Side-chain swaps in a minibinder for an Arcobacter CZB domain-containing protein

Target, a CZB domain-containing protein from an unclassified Arcobacter: MFTLNKLKLDHINFKDTNYKELDSKTIWQVKSEKECNLGKWIIEQETNNQKFTKTENWKHLKEVHFNVHNGVQNIINYNANGEVSQMLSTSLNIDKAISEVFWTIQKTKRENS

Starting binder, 63 residues: MSEEDDDEELEEELREEIKRLLKKIEEIKKEVAKSGNEDNALYRFYLLRKRFDYIMKEIIKKL

Co-folded model of the target and the binder:
């Protein structure tokens, strides 16, 4: 069983791992939002038909979780193409999404404790 | 009952701190877009992003 604290930290680490390779100026595919531990946990909760998966908070979690993964892929693509302005905007949006993943998980924990 | 209310207040305070930091980062991004002093603004952007990572990690330890 994953701890919720580990799930909150994973996307900071996901970002750092991919950012370390940006100097290569190459394009690679990041892990999808369904393949990471949080994604597996989300699928499990929906498969078990948990009531908290039927909330606006849960919809928001899924949206911002996707935005982290998609954003990091966009950074990789923009960096390889030299699009500095788009890299800066995307980097900020990634951090906003990471914050929202954290807060939506925290709200899920509070509502189901 | 009051302990859960105190935890919610702490969480809201920490969330507001992150919102303020993200706003500062956005302001520097706008400065980079406008300024001929891009190296300084890029360095400040980098430092504030590293501060974001640090603060999020500290919040995770508290909550």

The site is mostly helical. Binder helix 1 runs past target L88, L92, K96, W103 and R110, while helix 2 reaches target L9, I12, K15, D95 and F102. All structures and outcomes here are computational estimates, not measurements. Swaps are always in the binder, and each variant is built on and compared with the reference, the best design so far.

D53E is predicted to disfavor binding. Binder D53 packs against target I12 and forms a salt bridge with K15, close to the like charges of D16 and D95. The longer glutamate may fit this mixed-charge spot poorly, but the variant has no reliable pose to inspect.

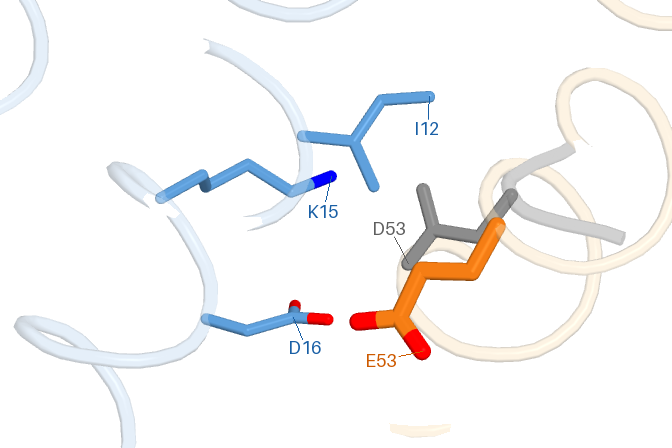
D53E beside target I12, K15 and D16, with the old side chain gray, the new one orange and target residues blue. In every panel, a dashed line is a polar contact in that particular model; the discussion ignores those that don't recur across predictions.

Binding-wise, the E11D and L63H variant is impaired in the model. Shortening binder E11 keeps the contact with target W103 but gives up a hydrogen bond to Q106 and a salt bridge with R110. Binder H63 touches target F102 and Q106, losing the leucine's W103 packing and backbone hydrogen bond to K109. Either swap could be responsible.

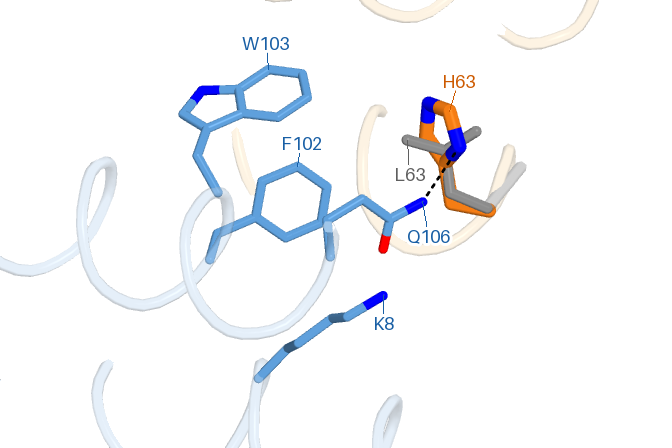
L63H near target F102, W103 and Q106.

The pair L22W and E26Y is computed to underperform the reference. The tryptophan adds target L92 and S99 to the leucine's contacts with D95 and K96. The tyrosine holds no steady contact, whereas binder E26 packs on target L92 and pairs with K96. Losing that charge pair may outweigh the extra packing.

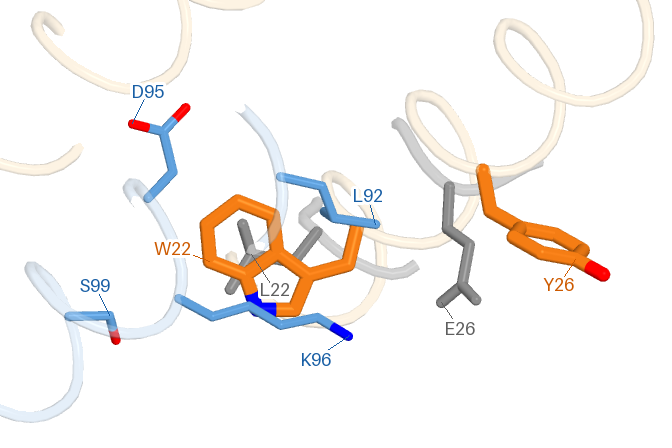
L22W and E26Y near target L92, D95, K96 and S99.

Next come E8N and L42R, with a predicted verdict of stabilizing for binding. Position 8 has no steady target contact before or after. Binder R42 trades the leucine's packing on target L88 for a hydrogen bond to N79, despite the like charge of K25 nearby. Elsewhere, binder E3 and R49 gain salt bridges with target R110 and D16, and binder R15 loses its bridge to target E100. The gain may reflect this wider resettling. Both swaps enter the reference.

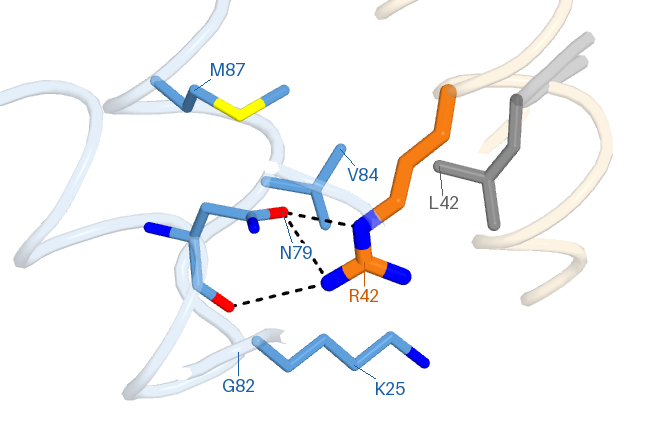
L42R near target K25, N79 and M87, with the old binder overlaid on the new pose.

L14I with I25N disfavors binding in the prediction. Position 14 moves from target S99 to W103, and position 25 from target L88 to L92. A polar asparagine is probably a poor partner for these leucines, although the swaps are not tested apart.

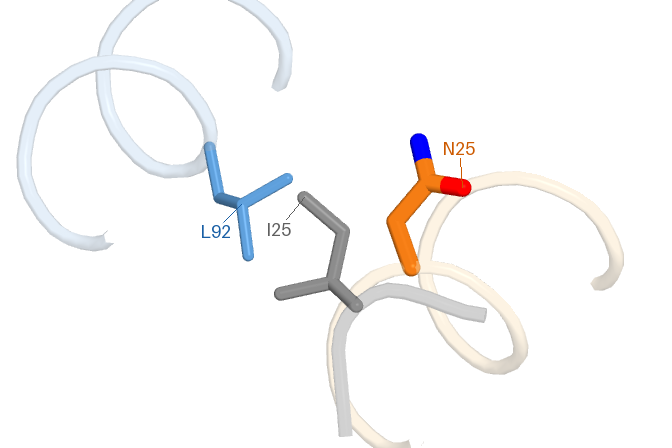
I25N beside target L92, with the old binder overlaid on the new pose.

For R42S with F45T, modelled binding is severely impaired. No dependable pose emerges. In the reference, binder F45 packs among target Y19, M87, L88 and S91, and R42 hydrogen-bonds to target N79. Two small polar side chains presumably can neither fill that largely hydrophobic patch nor match the arginine's reach.

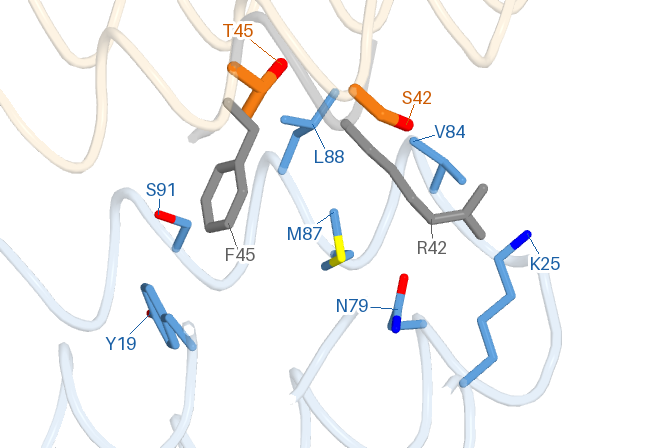
R42S and F45T overlaid on the earlier pose, near target Y19, N79, M87 and L88.

E3K with L21I is predicted to fall behind the reference. Binder E3 loses its salt bridge and backbone hydrogen bond to target R110, as might be expected when an acid facing arginine turns positive. The β-branched isoleucine also drops the leucine's packing on target L92 and D95.

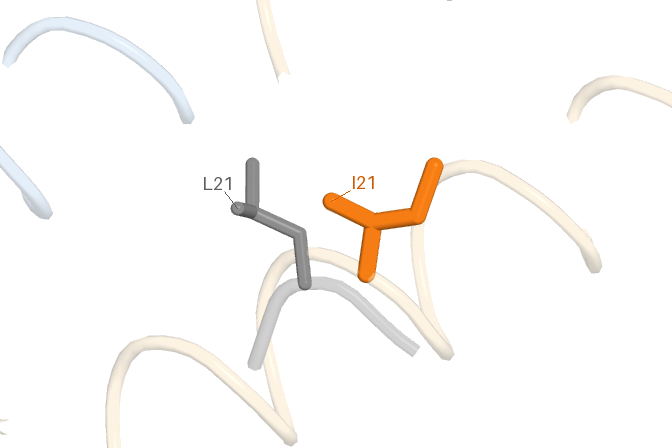
L21I, with the old binder overlaid on the new pose and no target residue close enough to draw.

The change E11S is computed to be strongly destabilizing for binding. Serine touches target W103 just as glutamate does, so the local contacts do not explain the size of the drop. The effect may be indirect, since binder E3 loses its salt bridge with target R110 and binder D7 loses contacts with target W103 and Q106.

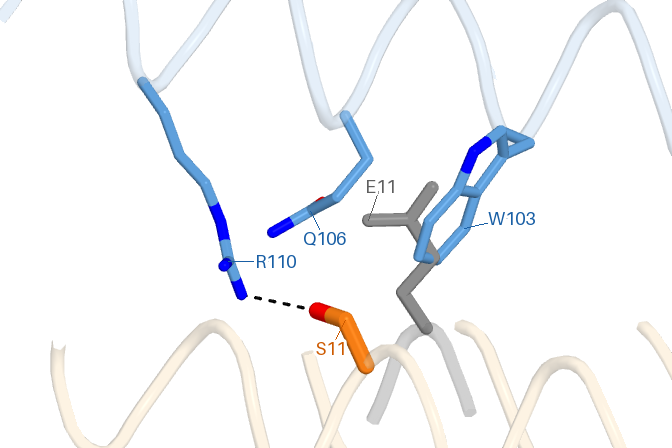
E11S near target W103, Q106 and R110, with the old binder overlaid on the new pose.

E4W with M56N heavily disfavors predicted binding. The variant cannot be placed with confidence. In the reference, binder E4 lies against target R110 and binder M56 packs on target I12 and F102. Removing an acid near arginine and putting a short amide against hydrophobic residues are both plausible costs.

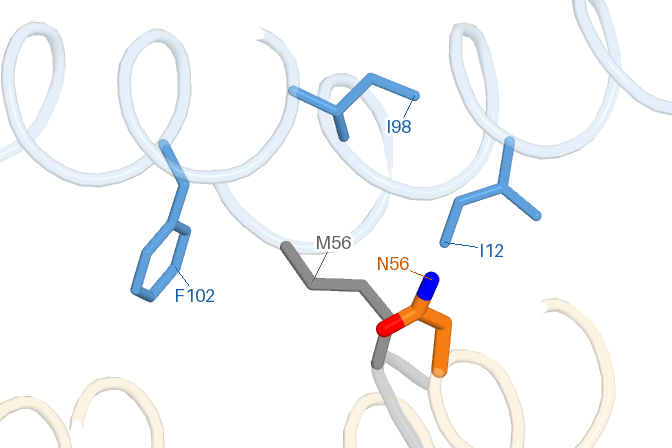
M56N near target I12, I98 and F102.

With A41I, computed binding is essentially unchanged. Alanine only grazes target V84, while isoleucine packs on V84 and L88. Contacts also reshuffle around target Q106 and R110, and the added hydrophobic surface brings no clear net benefit. The reference keeps A41.

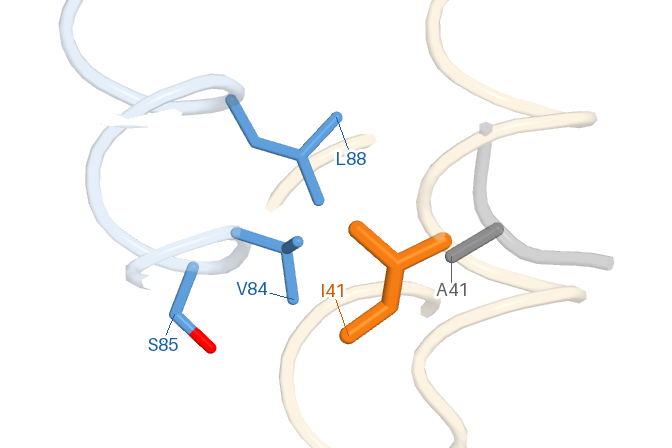
A41I near target V84, S85 and L88.

I60Y outperforms the reference in the prediction. Tyrosine keeps the isoleucine's packing on target L9 and F102, extends it to N5 and K8, and hydrogen-bonds to N5. A ring tipped with a hydroxyl seems well suited to a hydrophobic patch with a polar rim. Y60 is carried forward.

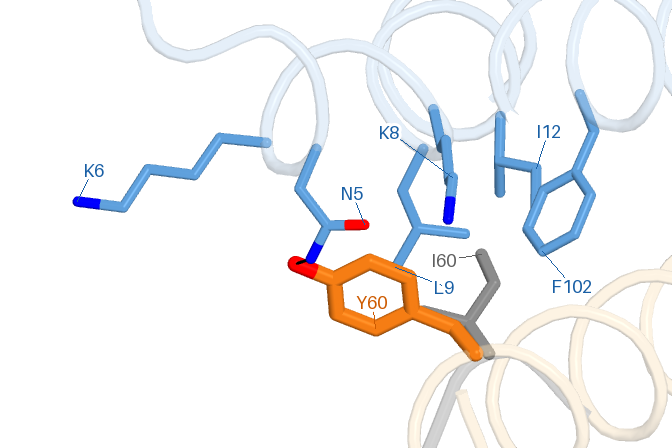
I60Y among target N5, K8, L9 and F102.

For D7N with L10S, the modelled verdict is strongly destabilizing. Binder D7 packs on target W103, hydrogen-bonds to Q106 and pairs with R110, and binder L10 also packs on W103. Neither replacement keeps a steady contact. Binder E11 picks up target Q106 and R110, apparently without making up for the lost charge and packing.

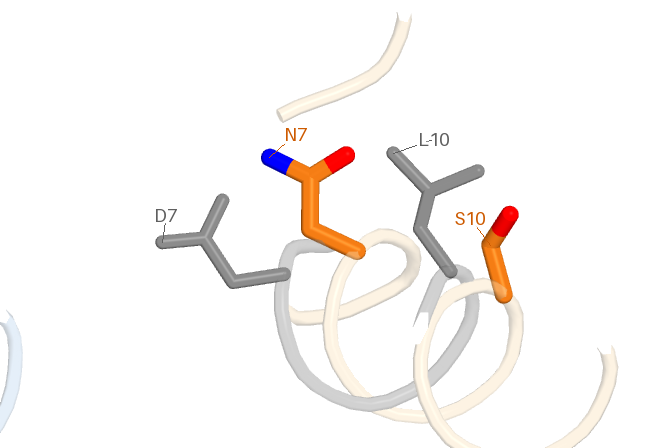
D7N and L10S, with the old binder overlaid on the new pose and no target residue close enough to draw.

E38A with R42V is expected to disfavor binding. Position 38 still packs on target V84. Valine, however, only brushes target N79 and M87, where arginine makes a hydrogen bond and packs. Reach at position 42 probably matters more than relief from the like charge of target K25.

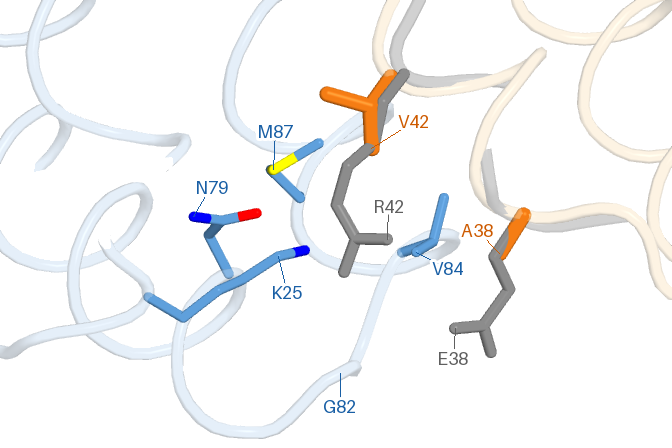
E38A and R42V near target K25, N79, V84 and M87.

Predicted binding improves in the R49H and K57R variant. Histidine replaces the salt bridge to target D16 with hydrogen bonds to both K15 and D16, and packs on these and Y19. Its ability to donate and accept hydrogen bonds may suit this oppositely charged pair. Binder R57 packs on target I12 and hydrogen-bonds to N13, where lysine only skims L9 and I12. Binder D53 loses its bridge to target K15. The two swaps share the credit and join the reference.

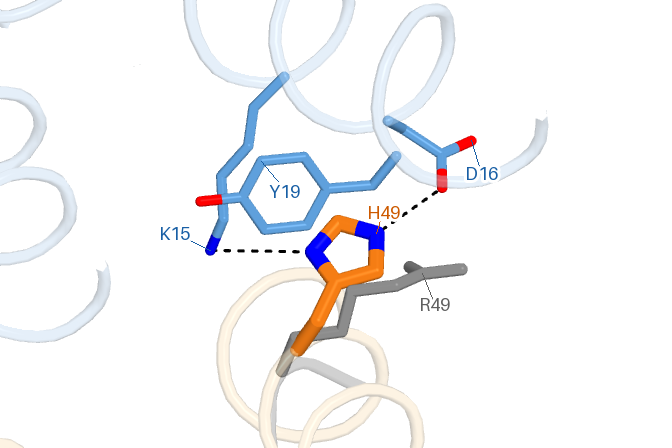
R49H beside target K15, D16 and Y19.

F52Y with D53E is computed to trail the reference by a wide margin. Tyrosine loses the phenylalanine's packing on target D95, and binder E53 now lies against target D16, acid against acid. That likely repulsion fits the earlier result for D53E alone, though F52Y may contribute.

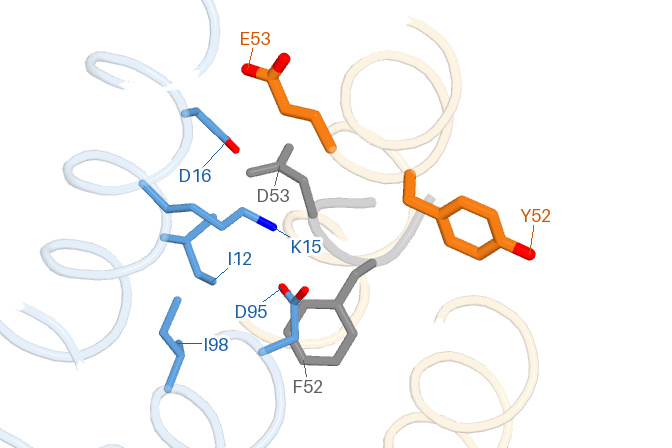
F52Y and D53E near target K15, D16, D95 and I98.

The combination of E38K and A41I is destabilizing for binding in the model. Binder K38 keeps contact with target V84 and adds a hydrogen bond to the G82 backbone, while I41 again packs on target V84 and L88. These gains do not explain the decline. Suspicion falls on E38K, since A41I alone is neutral on an earlier reference.

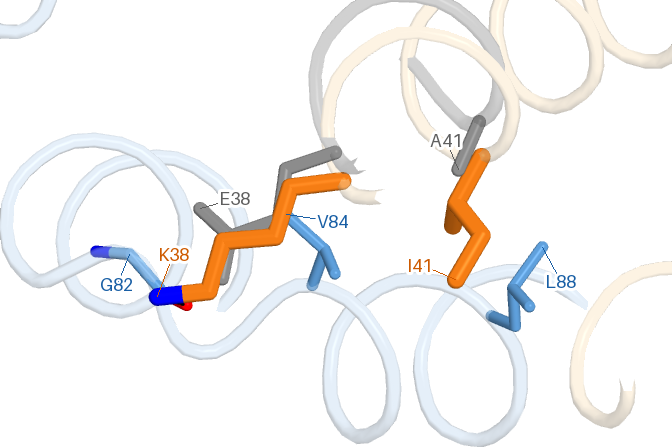
E38K and A41I near target G82, V84 and L88.

L22F with H49L disfavors binding, by prediction. Phenylalanine packs on target L92, as leucine does. Binder L49 still touches target K15 and Y19 but cannot make the histidine's hydrogen bonds to K15 and D16, which is the likelier cost.

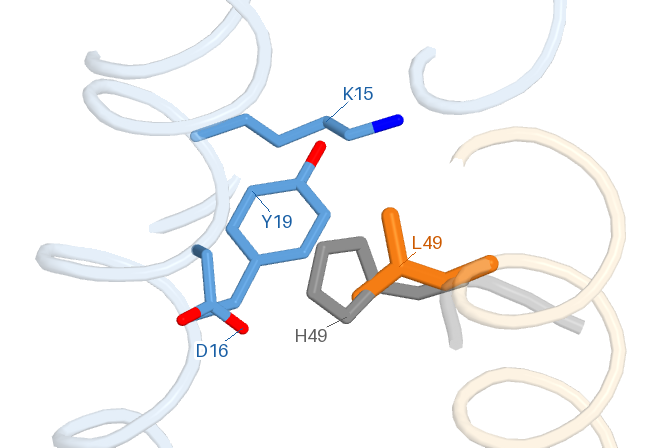
H49L beside target K15, D16 and Y19.

Binding-wise, the D7E variant is about the same in the model. Glutamate preserves the packing and hydrogen bond with target Q106 and the salt bridge with R110, although binder E3 loses its own bridge there. Either acid length appears to serve, and the reference keeps D7.

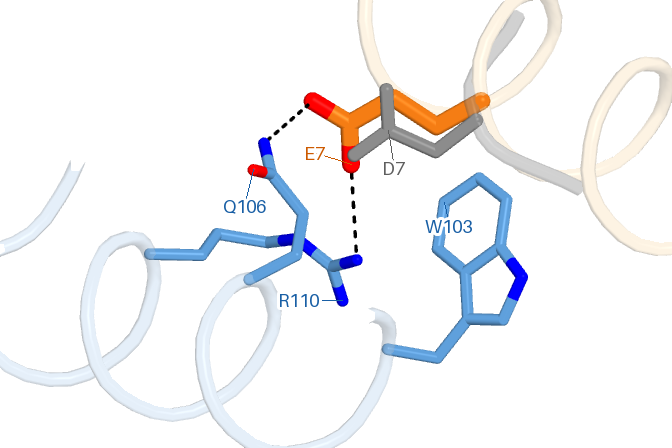
D7E near target W103, Q106 and R110.

The best design carries E8N, L42R, R49H, K57R and I60Y. It is predicted to bind far better than the start, with a confidently modelled interface.

Final binder: MSEEDDDNELEEELREEIKRLLKKIEEIKKEVAKSGNEDNARYRFYLLHKRFDYIMREIYKKL

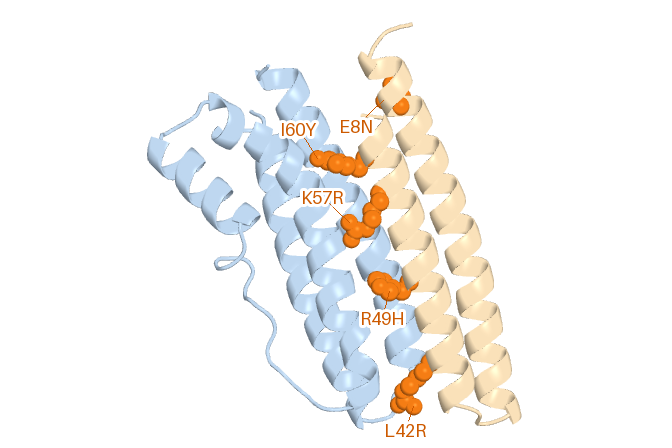
The final complex, with the target pale blue, the binder pale orange and side chains that differ from the start as orange spheres.

Against this target, the predictions favor a hydrophobic core with well-matched polar edges. Binder F45 sits among target Y19, L22, I75, M87, L88 and S91. Binder L21 and I25 cover target L92, and binder L10, M56 and L63 cover the stretch around target F102 and W103. At binder position 60, tyrosine both packs and hydrogen-bonds to target N5, and it is the only gain traced to a single swap.

At the edges, the predictions favor acids at binder positions 3 and 7 facing target R110, along with glutamate at 11. They also favor long hydrogen-bond donors at 42 and 57, reaching target N79 and N13, and histidine at 49 for target K15 and D16. Much of this rests on paired swaps. The changes to avoid, by the same predictions, are small polar residues at the hydrophobic positions, loss of negative charge near target R110, short side chains at 11 or 42, and a longer acid at 53 beside target D16. Extra bulk at binder 22 or 41 brings no computed gain in these variants.